A binder for this site on PTS cellobiose transporter subunit IIB, from Bacillota, has to cover a chemically mixed surface. Methionines, valines and aromatic rings lie among polar and charged groups, spread over both helices and loops. Burying the nonpolar parts is favorable, but any polar group that loses its water needs a new partner.

The target sequence is: MKKAVIICVGAMSSSVMAKKTTDYFKNKGEEIQVDASSVGEGKKQIEKDEYDVYLLSPQAKMNYDSLNTMAKKSNKEIVNIPFDAYVPIPTGVEKLAKLIENNI

The starting design, a 91-residue minibinder, is: GPEEEEAANKDALAMLREMFKELIRILKQKLAEDDSLSPEERAIHREAVRRLEEGLKEFDESEAPMAERVEAALRTLSEILDDFYAKMAAQ

This is the structural model for those sequences.
Amino acid sequence: MKKAVIICVGAMSSSVMAKKTTDYFKNKGEEIQVDASSVGEGKKQIEKDEYDVYLLSPQAKMNYDSLNTMAKKSNKEIVNIPFDAYVPIPTGVEKLAKLIENNI
Amino acid sequence: GPEEEEAANKDALAMLREMFKELIRILKQKLAEDDSLSPEERAIHREAVRRLEEGLKEFDESEAPMAERVEAALRTLSEILDDFYAKMAAQ
Repeated sequence: MKKAVIICVGAMSSSVMAKKTTDYFKNKGEEIQVDASSVGEGKKQIEKDEYDVYLLSPQAKMNYDSLNTMAKKSNKEIVNIPFDAYVPIPTGVEKLAKLIENNI
Repeated sequence: GPEEEEAANKDALAMLREMFKELIRILKQKLAEDDSLSPEERAIHREAVRRLEEGLKEFDESEAPMAERVEAALRTLSEILDDFYAKMAAQ
């Protein structure tokens, strides 16, 4: 089981996108779990290197530099999510899934 | 089908509206709380807030079809944030 986490400042959008993307992977028969976390939780998760992919929502992009510096200590880089992959329509969910697959 | 597409567009509109509101709140909080921002950085934040508030108003007032409103909101949010981060990086 591979694991990705969406790090966001707002709980609703990240939870919706995490759920829809996890369901997308299940429907494709892929074993990829997508979780949602706050910036504070995300920092701890990065420090412990708990995930295969760390993604940052577009509204949290100002946190990129600090989070990426931490991720590089475990040879990971934060993946920025563009807005067109961060909307709960089929094309948005598909784009987010492809972004995760390309970085896992 | 058409019913599933309409439901997805309604969900997207609700989430996009919340994204406008979240960004406005985040930037206003930064302006209120971060004494380290330069006058130039503060001006960049204020302009982004102004554009976001205008965009949210246009979003709420739009009579366009739902799919067009989704696309317009995505474009507006992307343009405002790209400009904001480019200007901040130039500081």

Every structure and outcome here comes from a structure prediction model, and no binding has been measured. The binder meets the target with helices 1 and 3. Each round makes one mutation in the best design so far, the incumbent, and is judged against it.

Round 1 makes A8->E in helix 1, where the alanine only grazes the target's loop residues P88 and I89. Predicted affinity is essentially unchanged, and the starting design remains the incumbent. The glutamate reaches target P90, and binder E22 settles against target V9, but these additions apparently count for little.

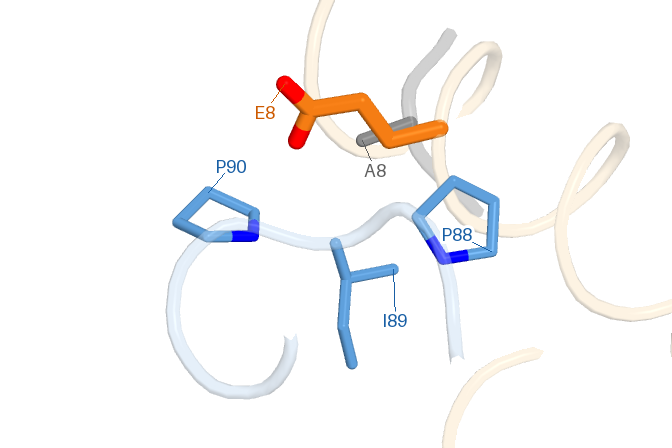
A8->E beside target P88, I89 and P90, with the old side chain gray, the new one orange and target residues blue. In every panel, a dashed line is a polar contact in that particular model; some don't hold up in repeat predictions, and the text doesn't count them.

Round 2 tries L77->V in helix 3, at a leucine that rests against target F83. The variant is predicted to bind worse and is dropped. The model cannot place it with confidence, so there are no new contacts to read. Valine is shorter and branches at its beta carbon, which may spoil the fit against the ring.

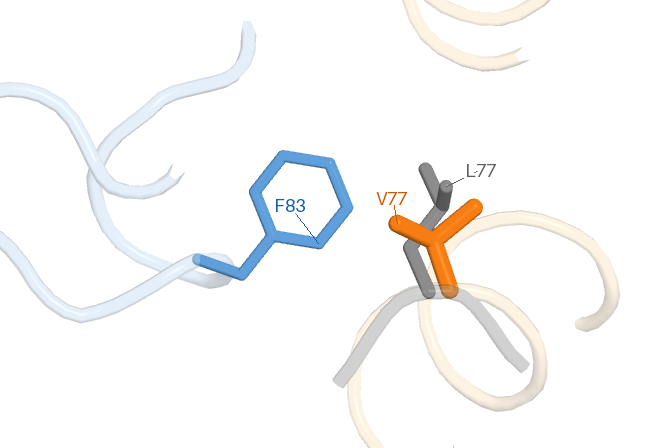
L77->V shown with target F83.

Round 3 returns to the alanine at the fringe of target P88 and I89 with A8->W. The predicted effect is neutral, so alanine stays. Tryptophan spreads over target K20, P88, I89, P90 and V93, and binder D11 forms a salt bridge with K20, while binder M15 loses target V16. The gains and the loss may cancel: a larger footprint need not be a better one.

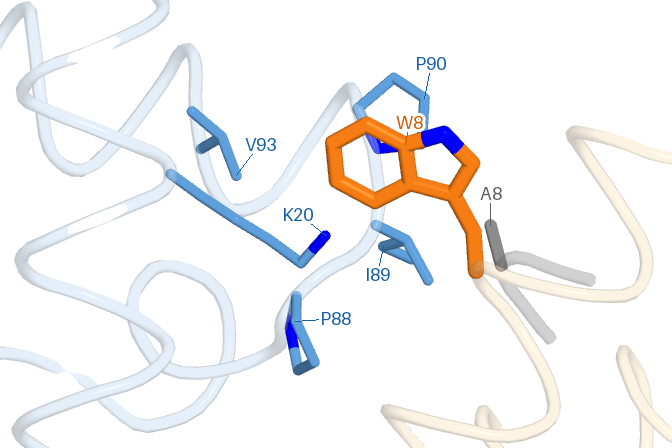
A8->W among target K20, P88, I89, P90 and V93.

In round 4, E18->K reverses a charge on helix 1, at a residue that only brushes target M12. Predicted affinity holds about level, and the incumbent stands. Lysine makes the same faint contact, suggesting that this position lies too far outside the interface for its charge to matter.

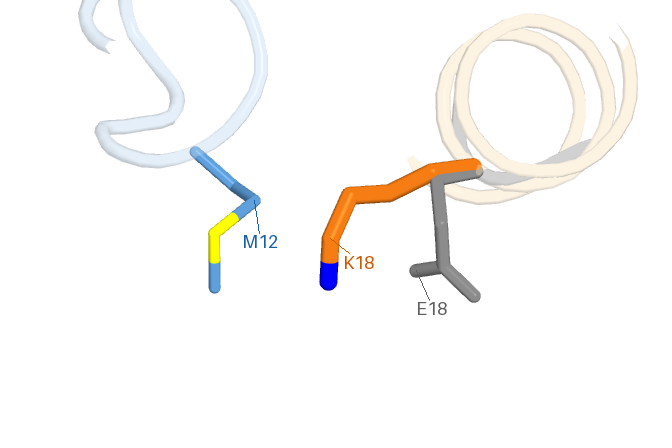
E18->K next to target M12.

Round 5 tests N9->V, replacing a helix 1 asparagine in marginal contact with target I89. This design is predicted to bind about as well as the incumbent and is not adopted. The valine scarcely reaches I89 either, so nonpolar character alone seems insufficient here.

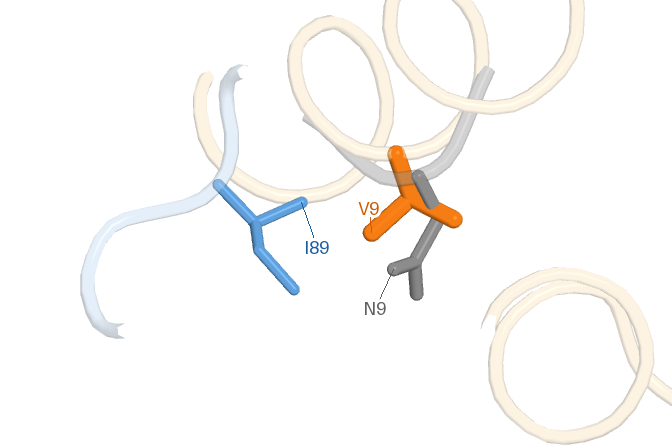
N9->V shown with target I89.

Round 6 makes V70->I in helix 3, where the valine lightly touches target V87 and I89. Predicted affinity increases, and the variant becomes the incumbent. Isoleucine now packs against I89, and binder L74 gains contact with target D84. The extra carbon probably closes a small gap beside the loop while preserving the branched, nonpolar character of the position.

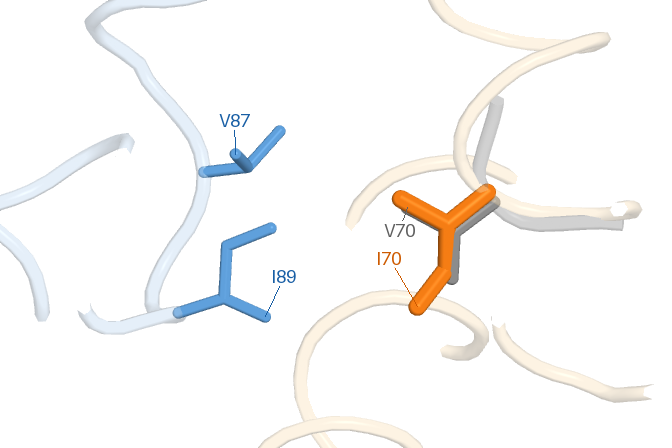
V70->I beside target V87 and I89.

Round 7 introduces M15->Y at a helix 1 methionine nestled among target S13, V16, M17 and P88. The predicted effect is negative, and methionine is retained. Tyrosine adds target M12 and a hydrogen bond to the backbone of target Y86, but gives up M17. Binder M19 and E22 pick up contacts, while binder A12, I26 and I70 lose target P88, M62 and I89, respectively. The rigid ring seems to shift the whole binder, at a cost the new bonds do not repay.

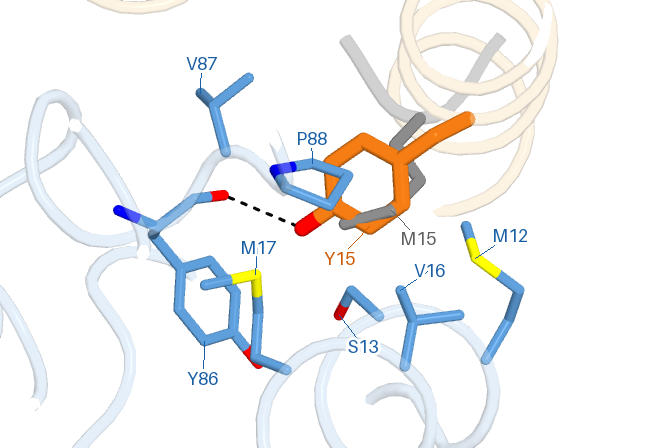
M15->Y among target M12, S13, V16, M17, Y86, V87 and P88.

In round 8, N9->Y revisits the asparagine that skims target I89. Predicted affinity increases greatly, and the mutation joins V70->I in the incumbent. Tyrosine lies against I89, which neither asparagine nor valine manages. Its ring likely has the reach and the flat face needed to cover that nonpolar side chain.

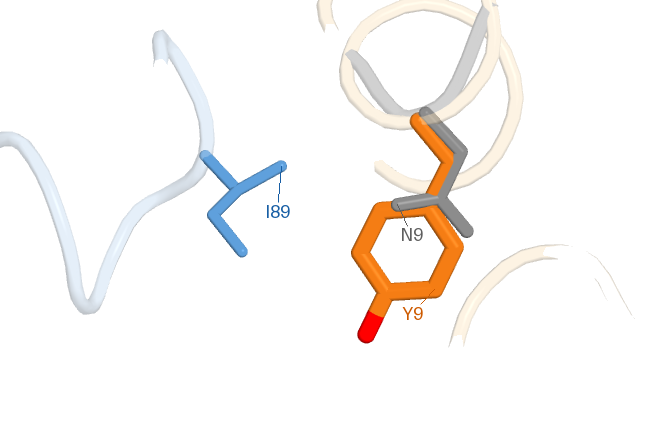
N9->Y shown with target I89.

Round 9 tries L23->F, at a helix 1 leucine that leans on target Q59. The variant is predicted to bind much worse and is set aside. Phenylalanine still touches Q59, and binder L16 gains target V87, but binder L81 loses target P58. The larger ring may disturb the neighboring packing, although these modest changes do not fully explain so large a drop.

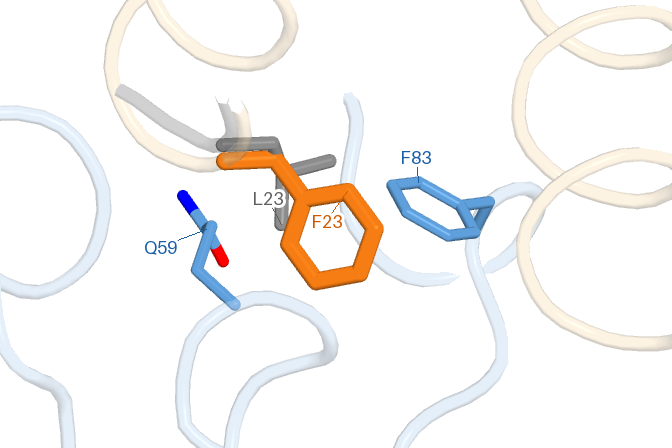
L23->F beside target Q59 and F83.

Round 10 applies L74->W to a helix 3 leucine in contact with target F83, D84 and V87. The predicted effect is strongly negative, so leucine stays. No reliable arrangement of the complex emerges. One plausible reading is that the indole is too bulky for a space that leucine already fills.

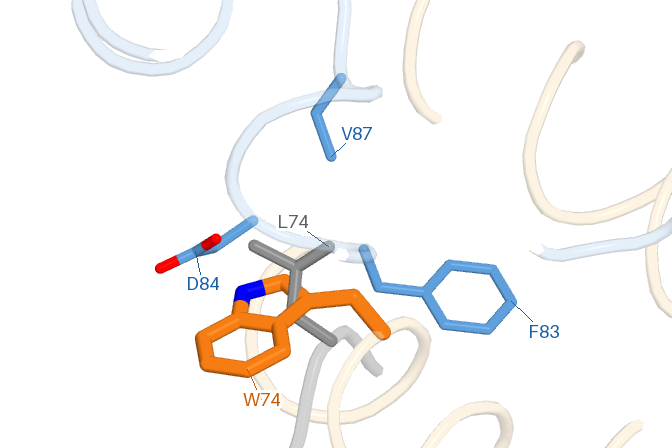
L74->W among target F83, D84 and V87.

In round 11, M19->Q changes the helix 1 methionine that lies against the target's aromatic F83 and Y86. Predicted affinity decreases sharply, and the incumbent is unchanged. Glutamine touches target Q59 and F83 and hydrogen bonds to the Y86 backbone. Binder I26 also reaches Q59, but binder E22 loses its hydrogen bond to that residue. An amide is costly to strip of water, and the new bond probably cannot pay for both that and the lost interactions.

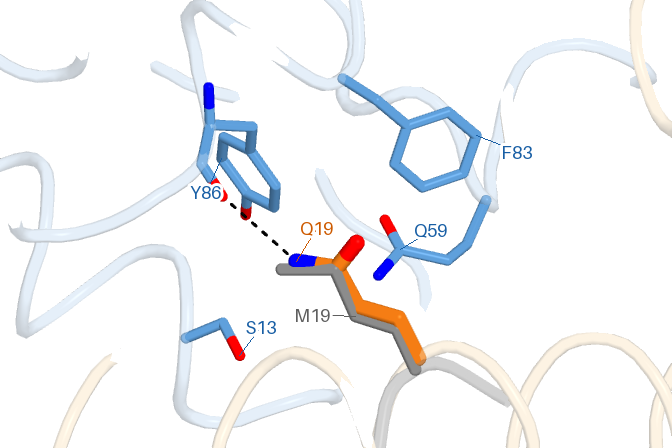
M19->Q among target S13, Q59, F83 and Y86.

Round 12 makes M15->V, at the methionine spanning target S13, V16, M17 and P88. This design is predicted to bind far worse and is discarded. Valine keeps only S13 and P88, while binder I26 comes away from target M62 and binder I70 from target I89. Taken with the tyrosine result, this suggests that the position needs a long, flexible chain that can reach M17.

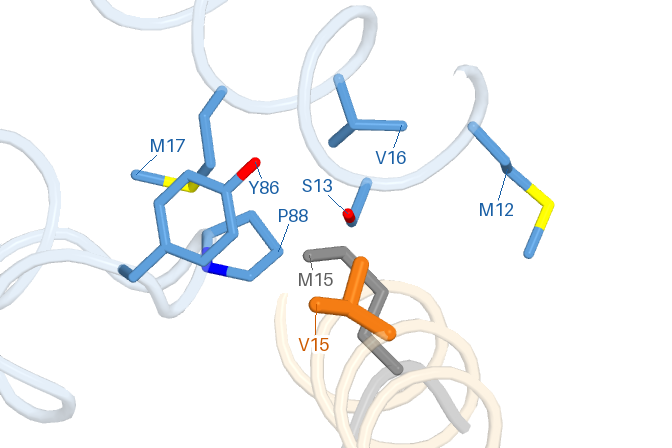
M15->V among target M12, S13, V16, M17, Y86 and P88.

Round 13 tests L77->I, exchanging the leucine on target F83 for its isomer. There is a large decrease in predicted affinity, and leucine is kept. As with valine, the model finds no trustworthy placement. Since isoleucine matches leucine in size, shape is the likelier cause: both replacements branch next to the backbone, which also suits a helix less well.

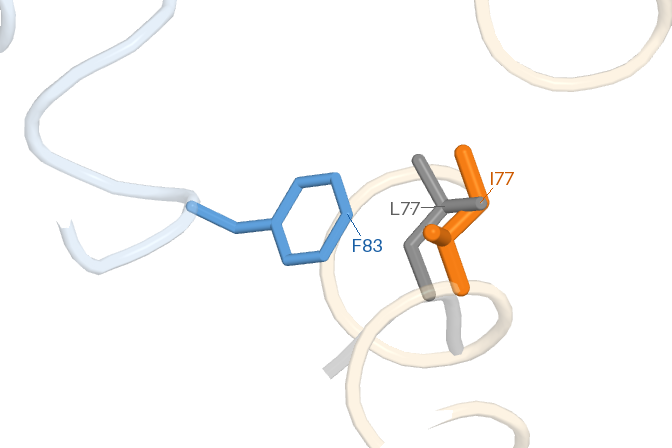
L77->I shown with target F83.

Round 14 introduces L74->D where the leucine meets target F83, D84 and V87. Predicted affinity decreases steeply, and the mutation is rejected. Aspartate hydrogen bonds to the D84 backbone, but sits near that residue's negative charge and no longer covers F83 or V87. Elsewhere, binder D82 forms a salt bridge with target K61 and binder L16 meets V87, while binder I70 and L81 lose contacts. Charge repulsion and lost nonpolar packing probably outweigh the gains.

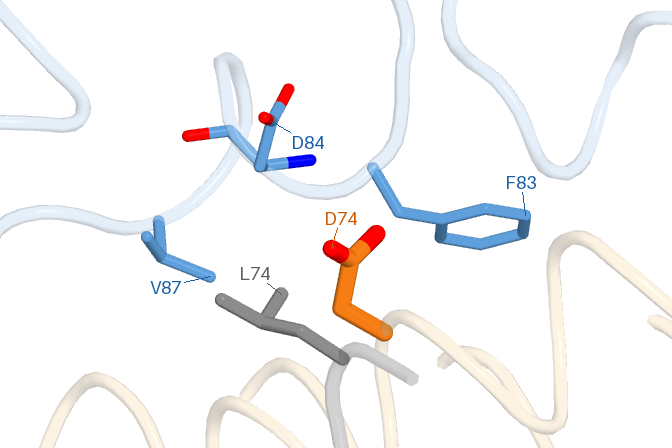
L74->D among target F83, D84 and V87.

In round 15, E22->V replaces the helix 1 glutamate that hydrogen bonds to target Q59. The predicted effect is negligible, so glutamate remains. Valine rests against Q59 instead, and binder L16 gains target V87. Either the hydrogen bond is worth little, as is common near solvent, or the new packing makes up for it.

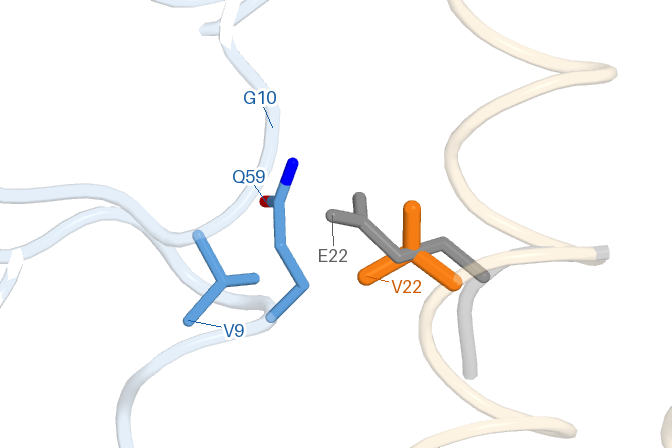
E22->V beside target V9, G10 and Q59.

Round 16 tries D11->E, at a helix 1 aspartate just within reach of target P88. The variant is predicted to bind better and takes over as the incumbent. Glutamate forms a salt bridge with target K20 and sits against P88. The charge is the same, so the benefit likely comes from the extra methylene, which carries the carboxylate toward the lysine.

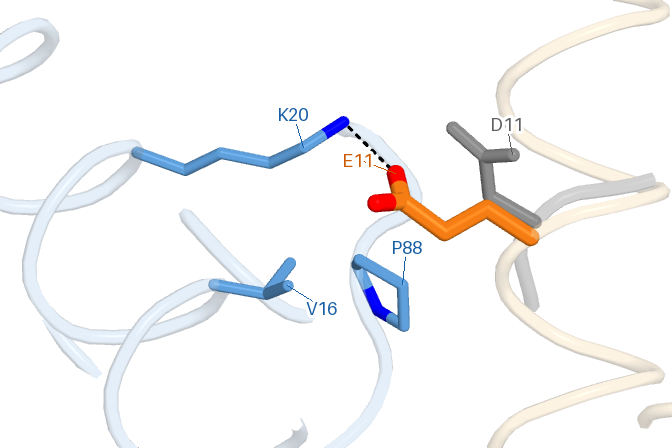
D11->E beside target V16, K20 and P88.

Round 17 makes L74->F, again at the leucine bordered by target F83, D84 and V87. The predicted effect is large and negative, and the incumbent stands. Phenylalanine touches the same residues, and binder M15 even adds target M12, so the contacts do not explain the result. With tryptophan and aspartate also disfavored, the site seems to need a nonpolar side chain of leucine's size and shape.

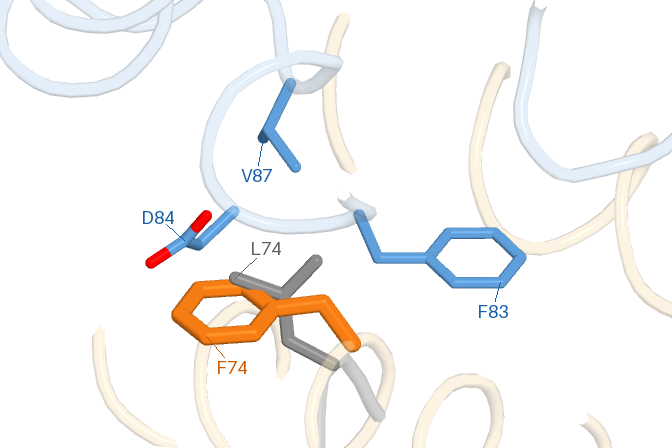
L74->F among target F83, D84 and V87.

In round 18, Y9->W alters the tyrosine lying on target I89. The design is predicted to bind much worse, so tyrosine is carried forward. Tryptophan makes only glancing contact with I89, and binder I26 loses its contact with the target's V9. The fused rings presumably cannot sit where the single ring does, leaving I89 poorly covered, as asparagine and valine do.

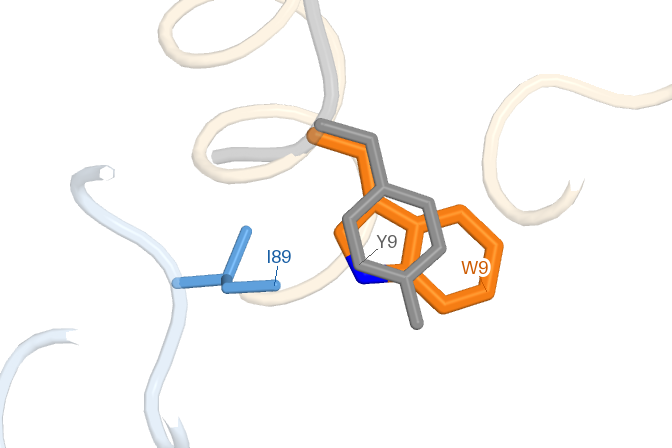
Y9->W shown with target I89.

Round 19 tests L81->M, at a helix 3 leucine touching target P58 and F83. Predicted affinity increases, and the mutation is kept. Methionine retains F83 and releases P58, while binder L16 gains target V87 and binder L23 gains F83. The unbranched chain may let helix 1 settle more closely, which would put the benefit in other residues' contacts.

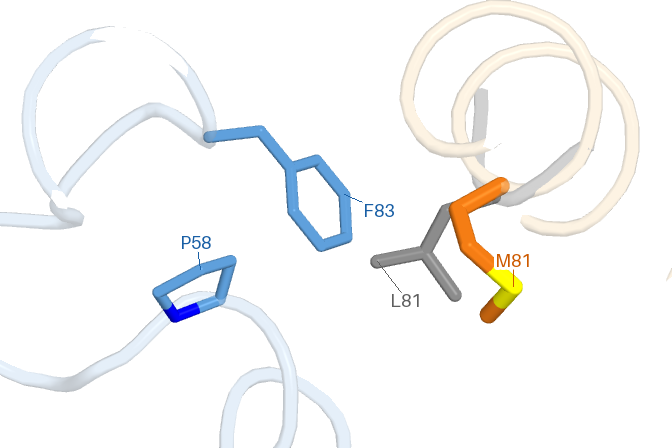
L81->M beside target P58 and F83.

The best design overall is this incumbent, N9->Y + D11->E + V70->I + L81->M. It is predicted to bind far better than the starting design, and its interface is modelled with confidence.

Its sequence is: GPEEEEAAYKEALAMLREMFKELIRILKQKLAEDDSLSPEERAIHREAVRRLEEGLKEFDESEAPMAERIEAALRTLSEIMDDFYAKMAAQ

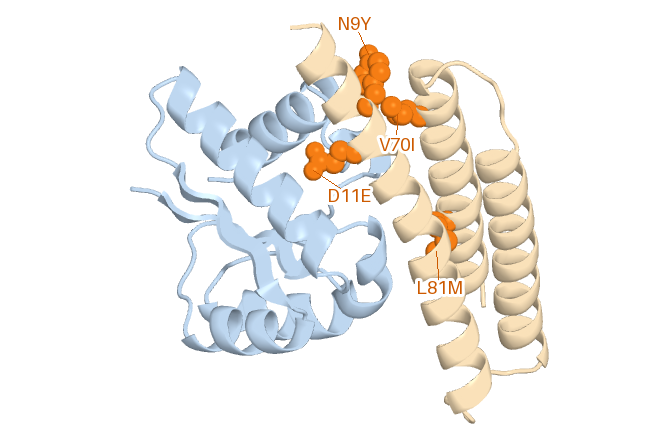
The whole final complex, with the target pale blue, the binder pale orange and the side chains that differ from the start as orange spheres.

The predictions favor a closely fitted nonpolar center around target F83, built from binder M19, L23, L74, L77 and M81. Beside it, a flexible methionine at binder position 15 spans target S13, V16, M17 and P88. Target I89 is best covered by tyrosine at position 9 and isoleucine at 70, and glutamate at 11 has the length to pair with target K20. Binder I26, K30, F84 and Y85 also gather around target M62, though no round tests them. Positions 8, 18 and 22 are indifferent to the substitutions tried.

On the binder, the predictions argue against aromatic rings at 15, 23 and 74, tryptophan at 9, beta-branched residues at 15 and 77, a polar amide at 19, and a negative charge at 74 beside target D84. They favor extra reach at the rim where it meets I89 or K20 without disturbing other contacts, and leucine or methionine in the center.